# Minibinder variants against a DUF7734 protein

The target was a DUF7734 domain-containing protein from Cyanophyceae.

Target sequence: MSPLQQLEAYSQQHPQEVLLVSARWLDGANREQEDCVMVFKGFSSSLMHSTAVDPDLPVLPTQAEILTIDRLASPYHPDQPQYLEQNLTWEGFVAQYLNIG

Starting binder: SMTPAQQKRFEEALEKIARIFRSGEIDPSDFDFLGKENLHVVLEATKDRIDSAKKDEDVNSPEVKELLKNLESTKKMIEDRIKELQ

Co-folded model of the target and the binder:
Amino acid sequence: MSPLQQLEAYSQQHPQEVLLVSARWLDGANREQEDCVMVFKGFSSSLMHSTAVDPDLPVLPTQAEILTIDRLASPYHPDQPQYLEQNLTWEGFVAQYLNIG
Amino acid sequence: SMTPAQQKRFEEALEKIARIFRSGEIDPSDFDFLGKENLHVVLEATKDRIDSAKKDEDVNSPEVKELLKNLESTKKMIEDRIKELQ
Repeated sequence: MSPLQQLEAYSQQHPQEVLLVSARWLDGANREQEDCVMVFKGFSSSLMHSTAVDPDLPVLPTQAEILTIDRLASPYHPDQPQYLEQNLTWEGFVAQYLNIG
Repeated sequence: SMTPAQQKRFEEALEKIARIFRSGEIDPSDFDFLGKENLHVVLEATKDRIDSAKKDEDVNSPEVKELLKNLESTKKMIEDRIKELQ
């Protein structure tokens, strides 16, 4: 199960939370790419790139590294975000919330 | 470290969600760029905003009634777009 799939499963079990996930990867030209992905109620949406219409295409490439995870209270208020926690690493999130590691 | 262009795109995406939160409105042209997964996230956010607005102590005010009307219309538009993409 990929990290993003695990975050989607978490968000399905915690419908009062929105996750903002920062990720990076190298593209086919070895250029660094970044995205912020919103994860909510088991769904993921890219905020920095166009999302493909095809539902079989993943939101993040398989090689993407998760940099940080922010937990926010729902409903999401971009003007006044209600952070529960900020700047969790993937490993910190796993240790605190996923019983792995 | 986002580039300036990535930061601008991120802020634009957040402003679209903020407009739904504040006024219940979505620009129909935004559907040209939203894939099915984005639409599901936005739909769930819209539903939560509807629930929040219905619990507002000023729910009978003209402002909250107009917000609810706009949110229900936006919800319908998003649901219809998701069906188109099935």

All structures and effects on binding were computed from predicted interfaces, and none was measured.

## The N-terminal loop and helix 1

The first mutant, with glutamate in place of the binder's Met2, was predicted to be harmful. This loop methionine had rested against target Met48, and the mutant could not be placed reliably. A charge probably made a poor partner for that nonpolar side chain.

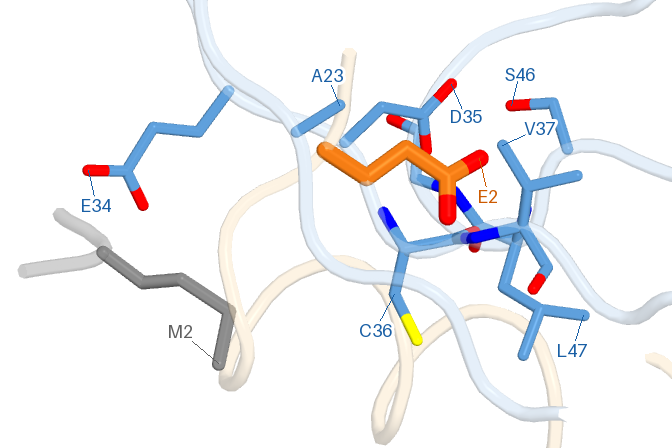
Glutamate (orange) in place of Met2 (gray), overlaid on the earlier pose near target Glu34 and Met48 (blue). Only one of the repeated predictions is pictured each time, with dashes for its possible hydrogen bonds; some don't hold up in repeat predictions, and the text doesn't count them.

Serine in place of Gln6, with phenylalanine in place of Ala18, was computed to be unfavorable. The original helix 1 residues had touched target Met48 and Pro78, respectively, and no dependable pose emerged without them. A ring may have crowded Pro78, though neither edit was tested alone.

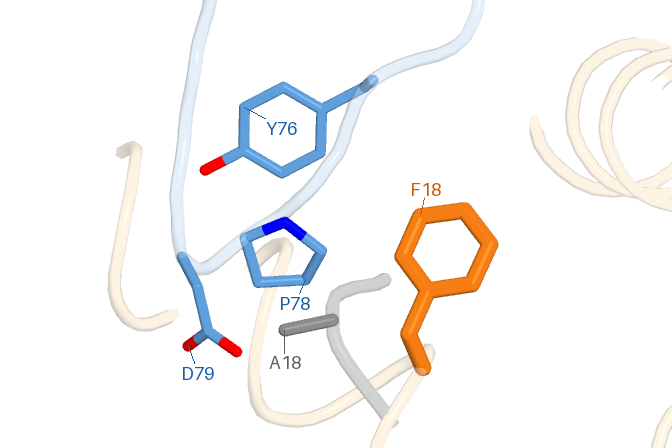
Phenylalanine in place of Ala18, near target Tyr76, Pro78 and Asp79.

## Helix 3 and an upstream loop

Tryptophan in place of Glu44 was expected to reduce affinity. From helix 3, the glutamate had lain against target Phe40 and Phe43 and formed a salt bridge with Lys41. The mutant's placement was uncertain, plausibly because a bulky, neutral indole could not replace that charge pair.

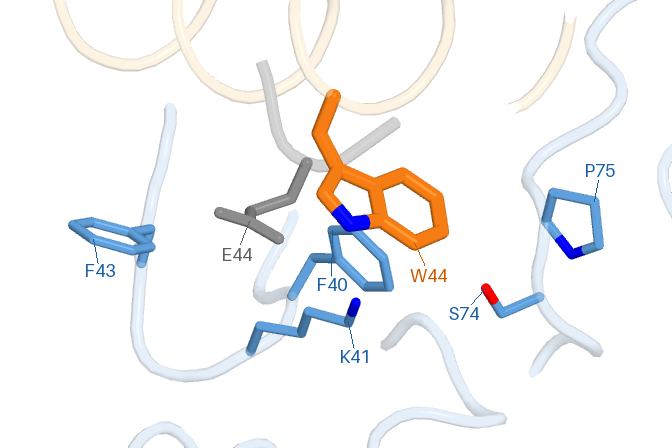
Tryptophan in place of Glu44, near target Phe40, Lys41 and Phe43.

Arginine in place of Glu37 and leucine in place of Ala45 were together predicted to be very helpful, and this mutant became the parent for further edits. Both old residues had only grazed the target. Arg37 hydrogen-bonded to the backbone of target Pro55 and Leu57 and leaned on Val59, while Leu45 settled against target Phe40. Longer reach at either helix 3 position could have supplied the gain.

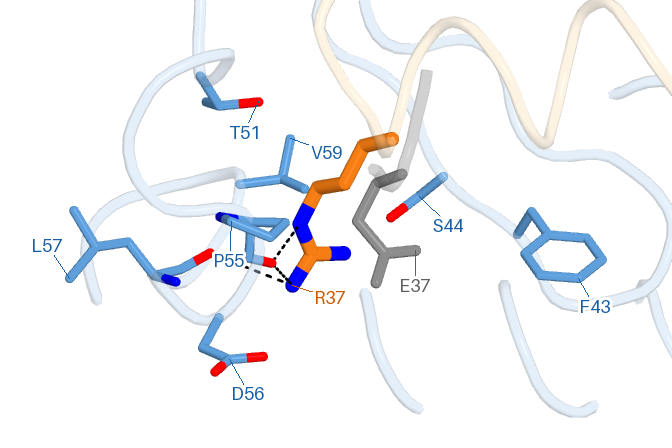
Arginine in place of Glu37, near target Pro55, Leu57 and Val59.

Lysine in place of Asp27 was computed to be unfavorable. Neither residue made a persistent contact with the target from this loop, so the contacts did not explain the cost of reversing the charge.

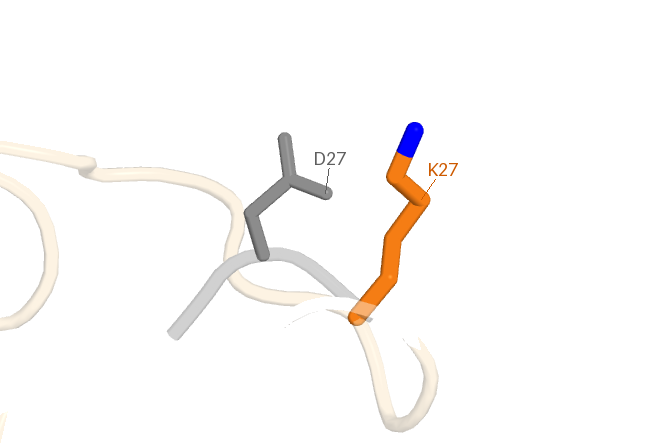
Lysine in place of Asp27, with the parent overlaid on the new pose and no target residue close enough to draw.

Valine in place of Leu45, combined with leucine in place of Asp48, was expected to reduce affinity sharply. In the parent, both residues had touched target Phe40, and Asp48 had also met target Pro75 and hydrogen-bonded to Ser74. The mutant had no convincing pose. Leucine's side chain could not make that bond, and valine may have been too short to reach the ring.

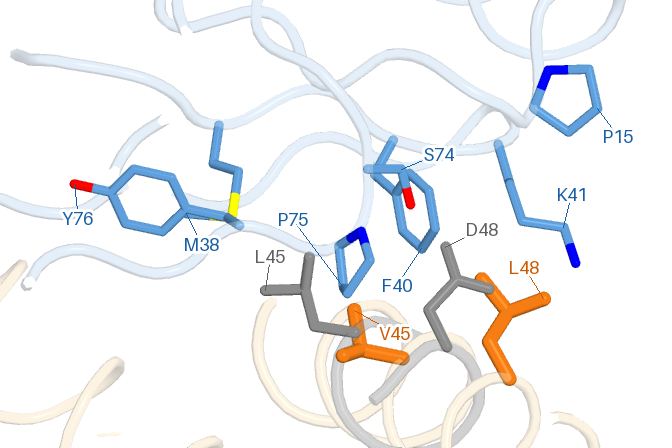
Valine in place of Leu45 and leucine in place of Asp48, near target Phe40 and Ser74.

Aspartate in place of Asn38 was computed to be highly favorable and was carried forward. The parent's asparagine had hydrogen-bonded to target Ser45 and the Ser46 backbone, whereas aspartate engaged Ser45 and Thr51. A carboxylate probably suited those hydroxyls in this pose. The binder's Lys16 also gained contacts with target Ser46 and Leu47, so the benefit may not have been wholly local.

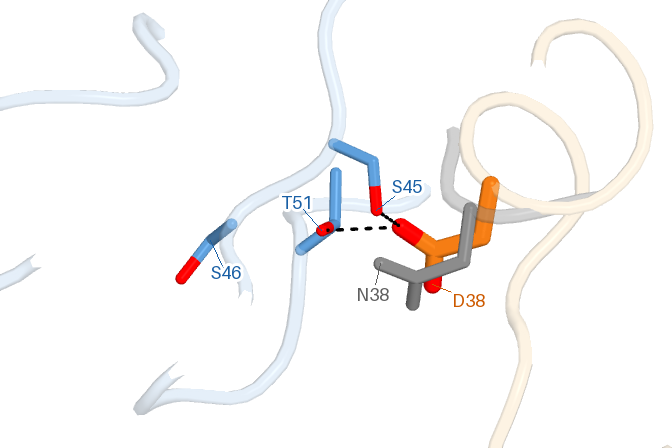
Aspartate in place of Asn38, near target Ser45, Ser46 and Thr51.

## Helices 1 and 3 against the target's strands

With tyrosine in place of both Phe10 and Ala18, the next mutant was predicted to be very harmful. Tyr10 still touched target Leu20 and Cys36 but no longer Ser22, and Tyr18 stayed on target Pro78, which the binder's Phe21 lost. Extra bulk at 18 or a hydroxyl among nonpolar neighbors at 10 could have been responsible.

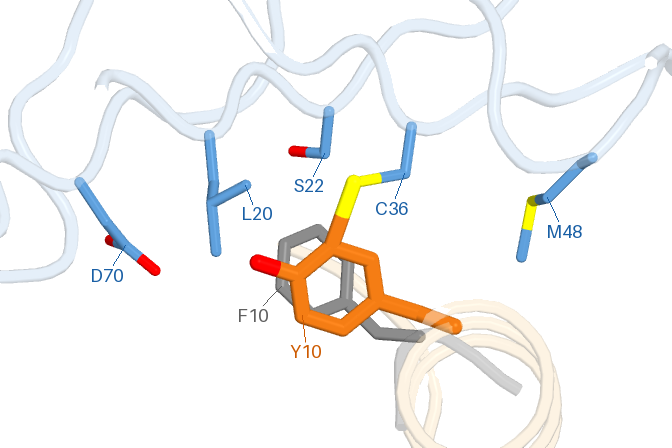
Tyrosine in place of Phe10, near target Leu20, Ser22 and Cys36.

Lysine in place of Ala13 was predicted to be harmless but no improvement, and was not kept. Alanine had touched target Leu47 and Met48. Lysine retained Leu47 and bonded to the target's Ser46 backbone, while the binder's Arg9 lost its salt bridge to target Glu34. Gains and losses apparently balanced.

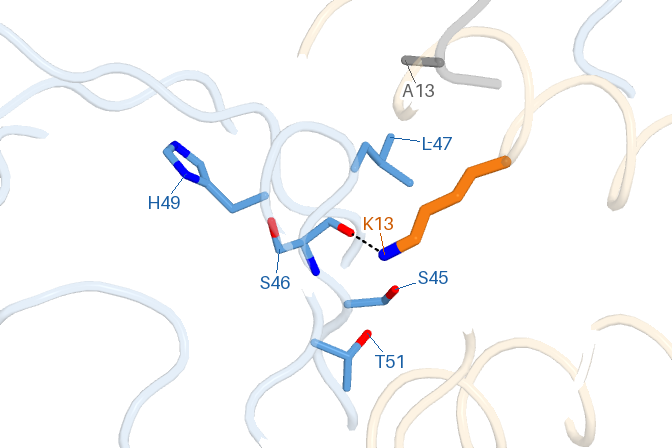
Lysine in place of Ala13, with the parent overlaid on the new pose, near target Ser46 and Leu47.

Leucine in place of Ser1, with serine in place of both Leu14 and Asp38, was computed to be strongly unfavorable. Position 1 had no lasting contact before or after, and Ser38 preserved the hydrogen bonds to target Ser45 and Thr51. Ser14, however, lost the leucine's hold on target Leu20 and Leu47. That hydrophobic loss was a likely cause, although removing the charge at 38 may also have mattered.

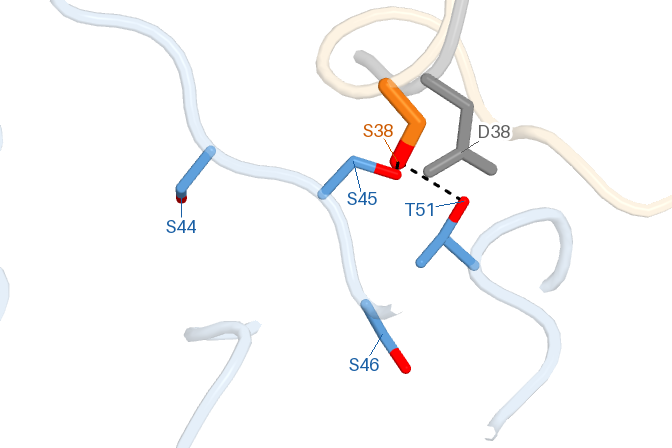
Serine in place of Asp38, near target Ser45 and Thr51.

Alanine in place of Val41 was expected to reduce affinity. The smaller side chain still met target Phe43, Ser44 and Ser45 but fell short of Met38, suggesting that valine's branches filled useful space between helix 3 and the strands.

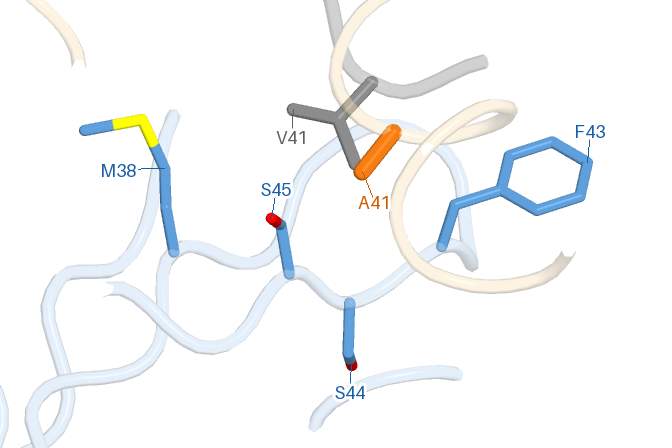
Alanine in place of Val41, near target Met38 and Phe43.

A mutant combining phenylalanine in place of Arg9, leucine in place of Lys16 and asparagine in place of Asp38 was expected to enhance affinity, and became the parent. The pose shifted. Position 9 traded its salt bridge with target Glu34 for packing along the target loop from Leu47 to Ser50, while Leu16 gave up the lysine's contacts in that region.

The restored Asn38 hydrogen-bonded to target Ser45 and the backbone of Ser46, His49 and Thr51. Since aspartate had been favored earlier, the preference here probably depended on the pose, with an amide able to donate hydrogen bonds as well as accept them. No single edit could be credited.

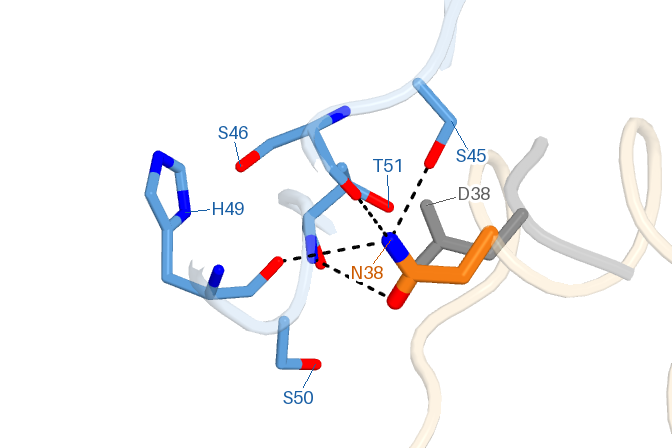
Asparagine in place of Asp38, near target Ser45, His49 and Thr51.

## Around the target's Pro75 loop

Tryptophan in place of Phe21, alongside proline in place of Asp48, was predicted to be severely harmful. Phe21 had lain along target Pro75, Tyr76 and His77, and Asp48 had paired with target Lys41 and bonded to Ser74. The complex could no longer be modelled with confidence. Proline lacked those polar groups and may have distorted helix 3, while tryptophan may have been too large.

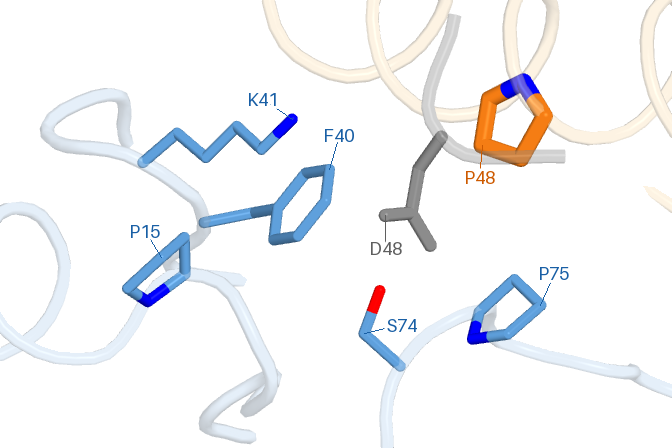
Proline in place of Asp48, near target Phe40, Lys41 and Ser74.

Tyrosine in place of both Gln6 and Phe21 was computed to be very unfavorable. Tyr6 kept target Met48 and added His49, and Tyr21 kept the phenylalanine's partners, so local contacts offered little explanation. The cost may have arisen elsewhere, as the binder's Asp48 lost its salt bridge to target Lys41 and Asn38 its bond to the target's His49 backbone.

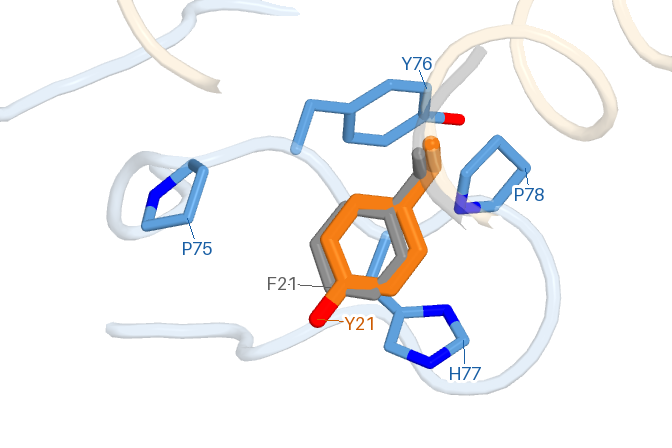
Tyrosine in place of Phe21, near target Pro75, Tyr76 and His77.

## The binder's loops and the start of helix 3

Tryptophan in place of Met2, with histidine in place of Gly35, was expected to reduce affinity greatly. Trp2 still engaged target Glu34 and Met48, and His35 bonded to target Ser50, as the glycine backbone had. Nearby, however, the binder's Arg37 and Asn38 lost hydrogen bonds to target Thr51, Ser45 and His49. A side chain at 35 may have disturbed the entry into helix 3.

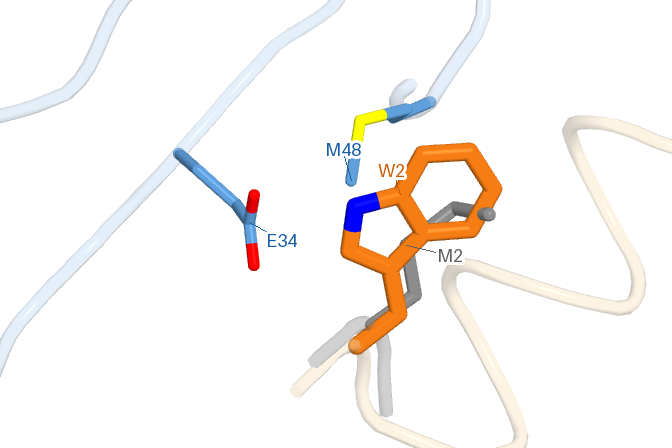
Tryptophan in place of Met2, near target Glu34 and Met48.

Serine in place of Leu34, tyrosine in place of Gly35 and threonine in place of Arg37 were jointly predicted to be harmful. Position 34 remained marginal, and Tyr35 kept the backbone bond to target Ser50. Thr37 merely brushed target Ser45, losing arginine's bonds to Ser44, Thr51, Pro55 and Leu57, and the binder's Asn38 also shed bonds. Lost reach at 37 was a plausible cause, though it was not isolated.

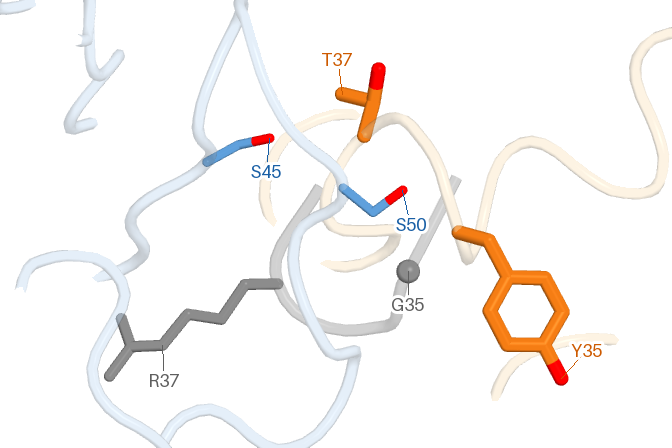
Threonine in place of Arg37 and tyrosine in place of Gly35, with the parent overlaid on the new pose, near target Ser45 and Ser50.

## The whole interface

The best design differed from the start by Phe9, Leu16, Arg37 and Leu45. It was computed to be far more favorable, with a confidently predicted interface.

Final binder: SMTPAQQKFFEEALELIARIFRSGEIDPSDFDFLGKRNLHVVLELTKDRIDSAKKDEDVNSPEVKELLKNLESTKKMIEDRIKELQ

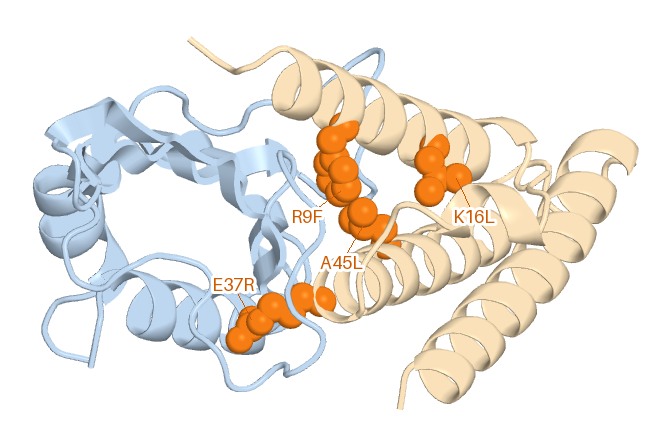
The final complex, with the target pale blue, the binder pale orange and side chains that differ from the start as orange spheres.

On helix 3, the predictions favored a long hydrogen-bond donor at 37 to reach the target's backbone, and aspartate or asparagine at 38, depending on context, beside target Ser45 and Thr51. They favored valine at 41 and leucine at 45 over target Met38, Phe40 and Phe43, with acidic residues at 44 and 48 near target Lys41. On helix 1, the best combination set phenylalanines at 9 and 10 near target Leu47 and at 21 along the target's Pro75 loop.

The predictions argued against glutamate at binder position 2, lysine at 27, alanine at 41 and tryptophan at 44. Less directly, because the edits came in groups, they discouraged aromatic bulk at 18, serine at 14, tyrosine at 10 or 21, and replacing Gly35 or Asp48.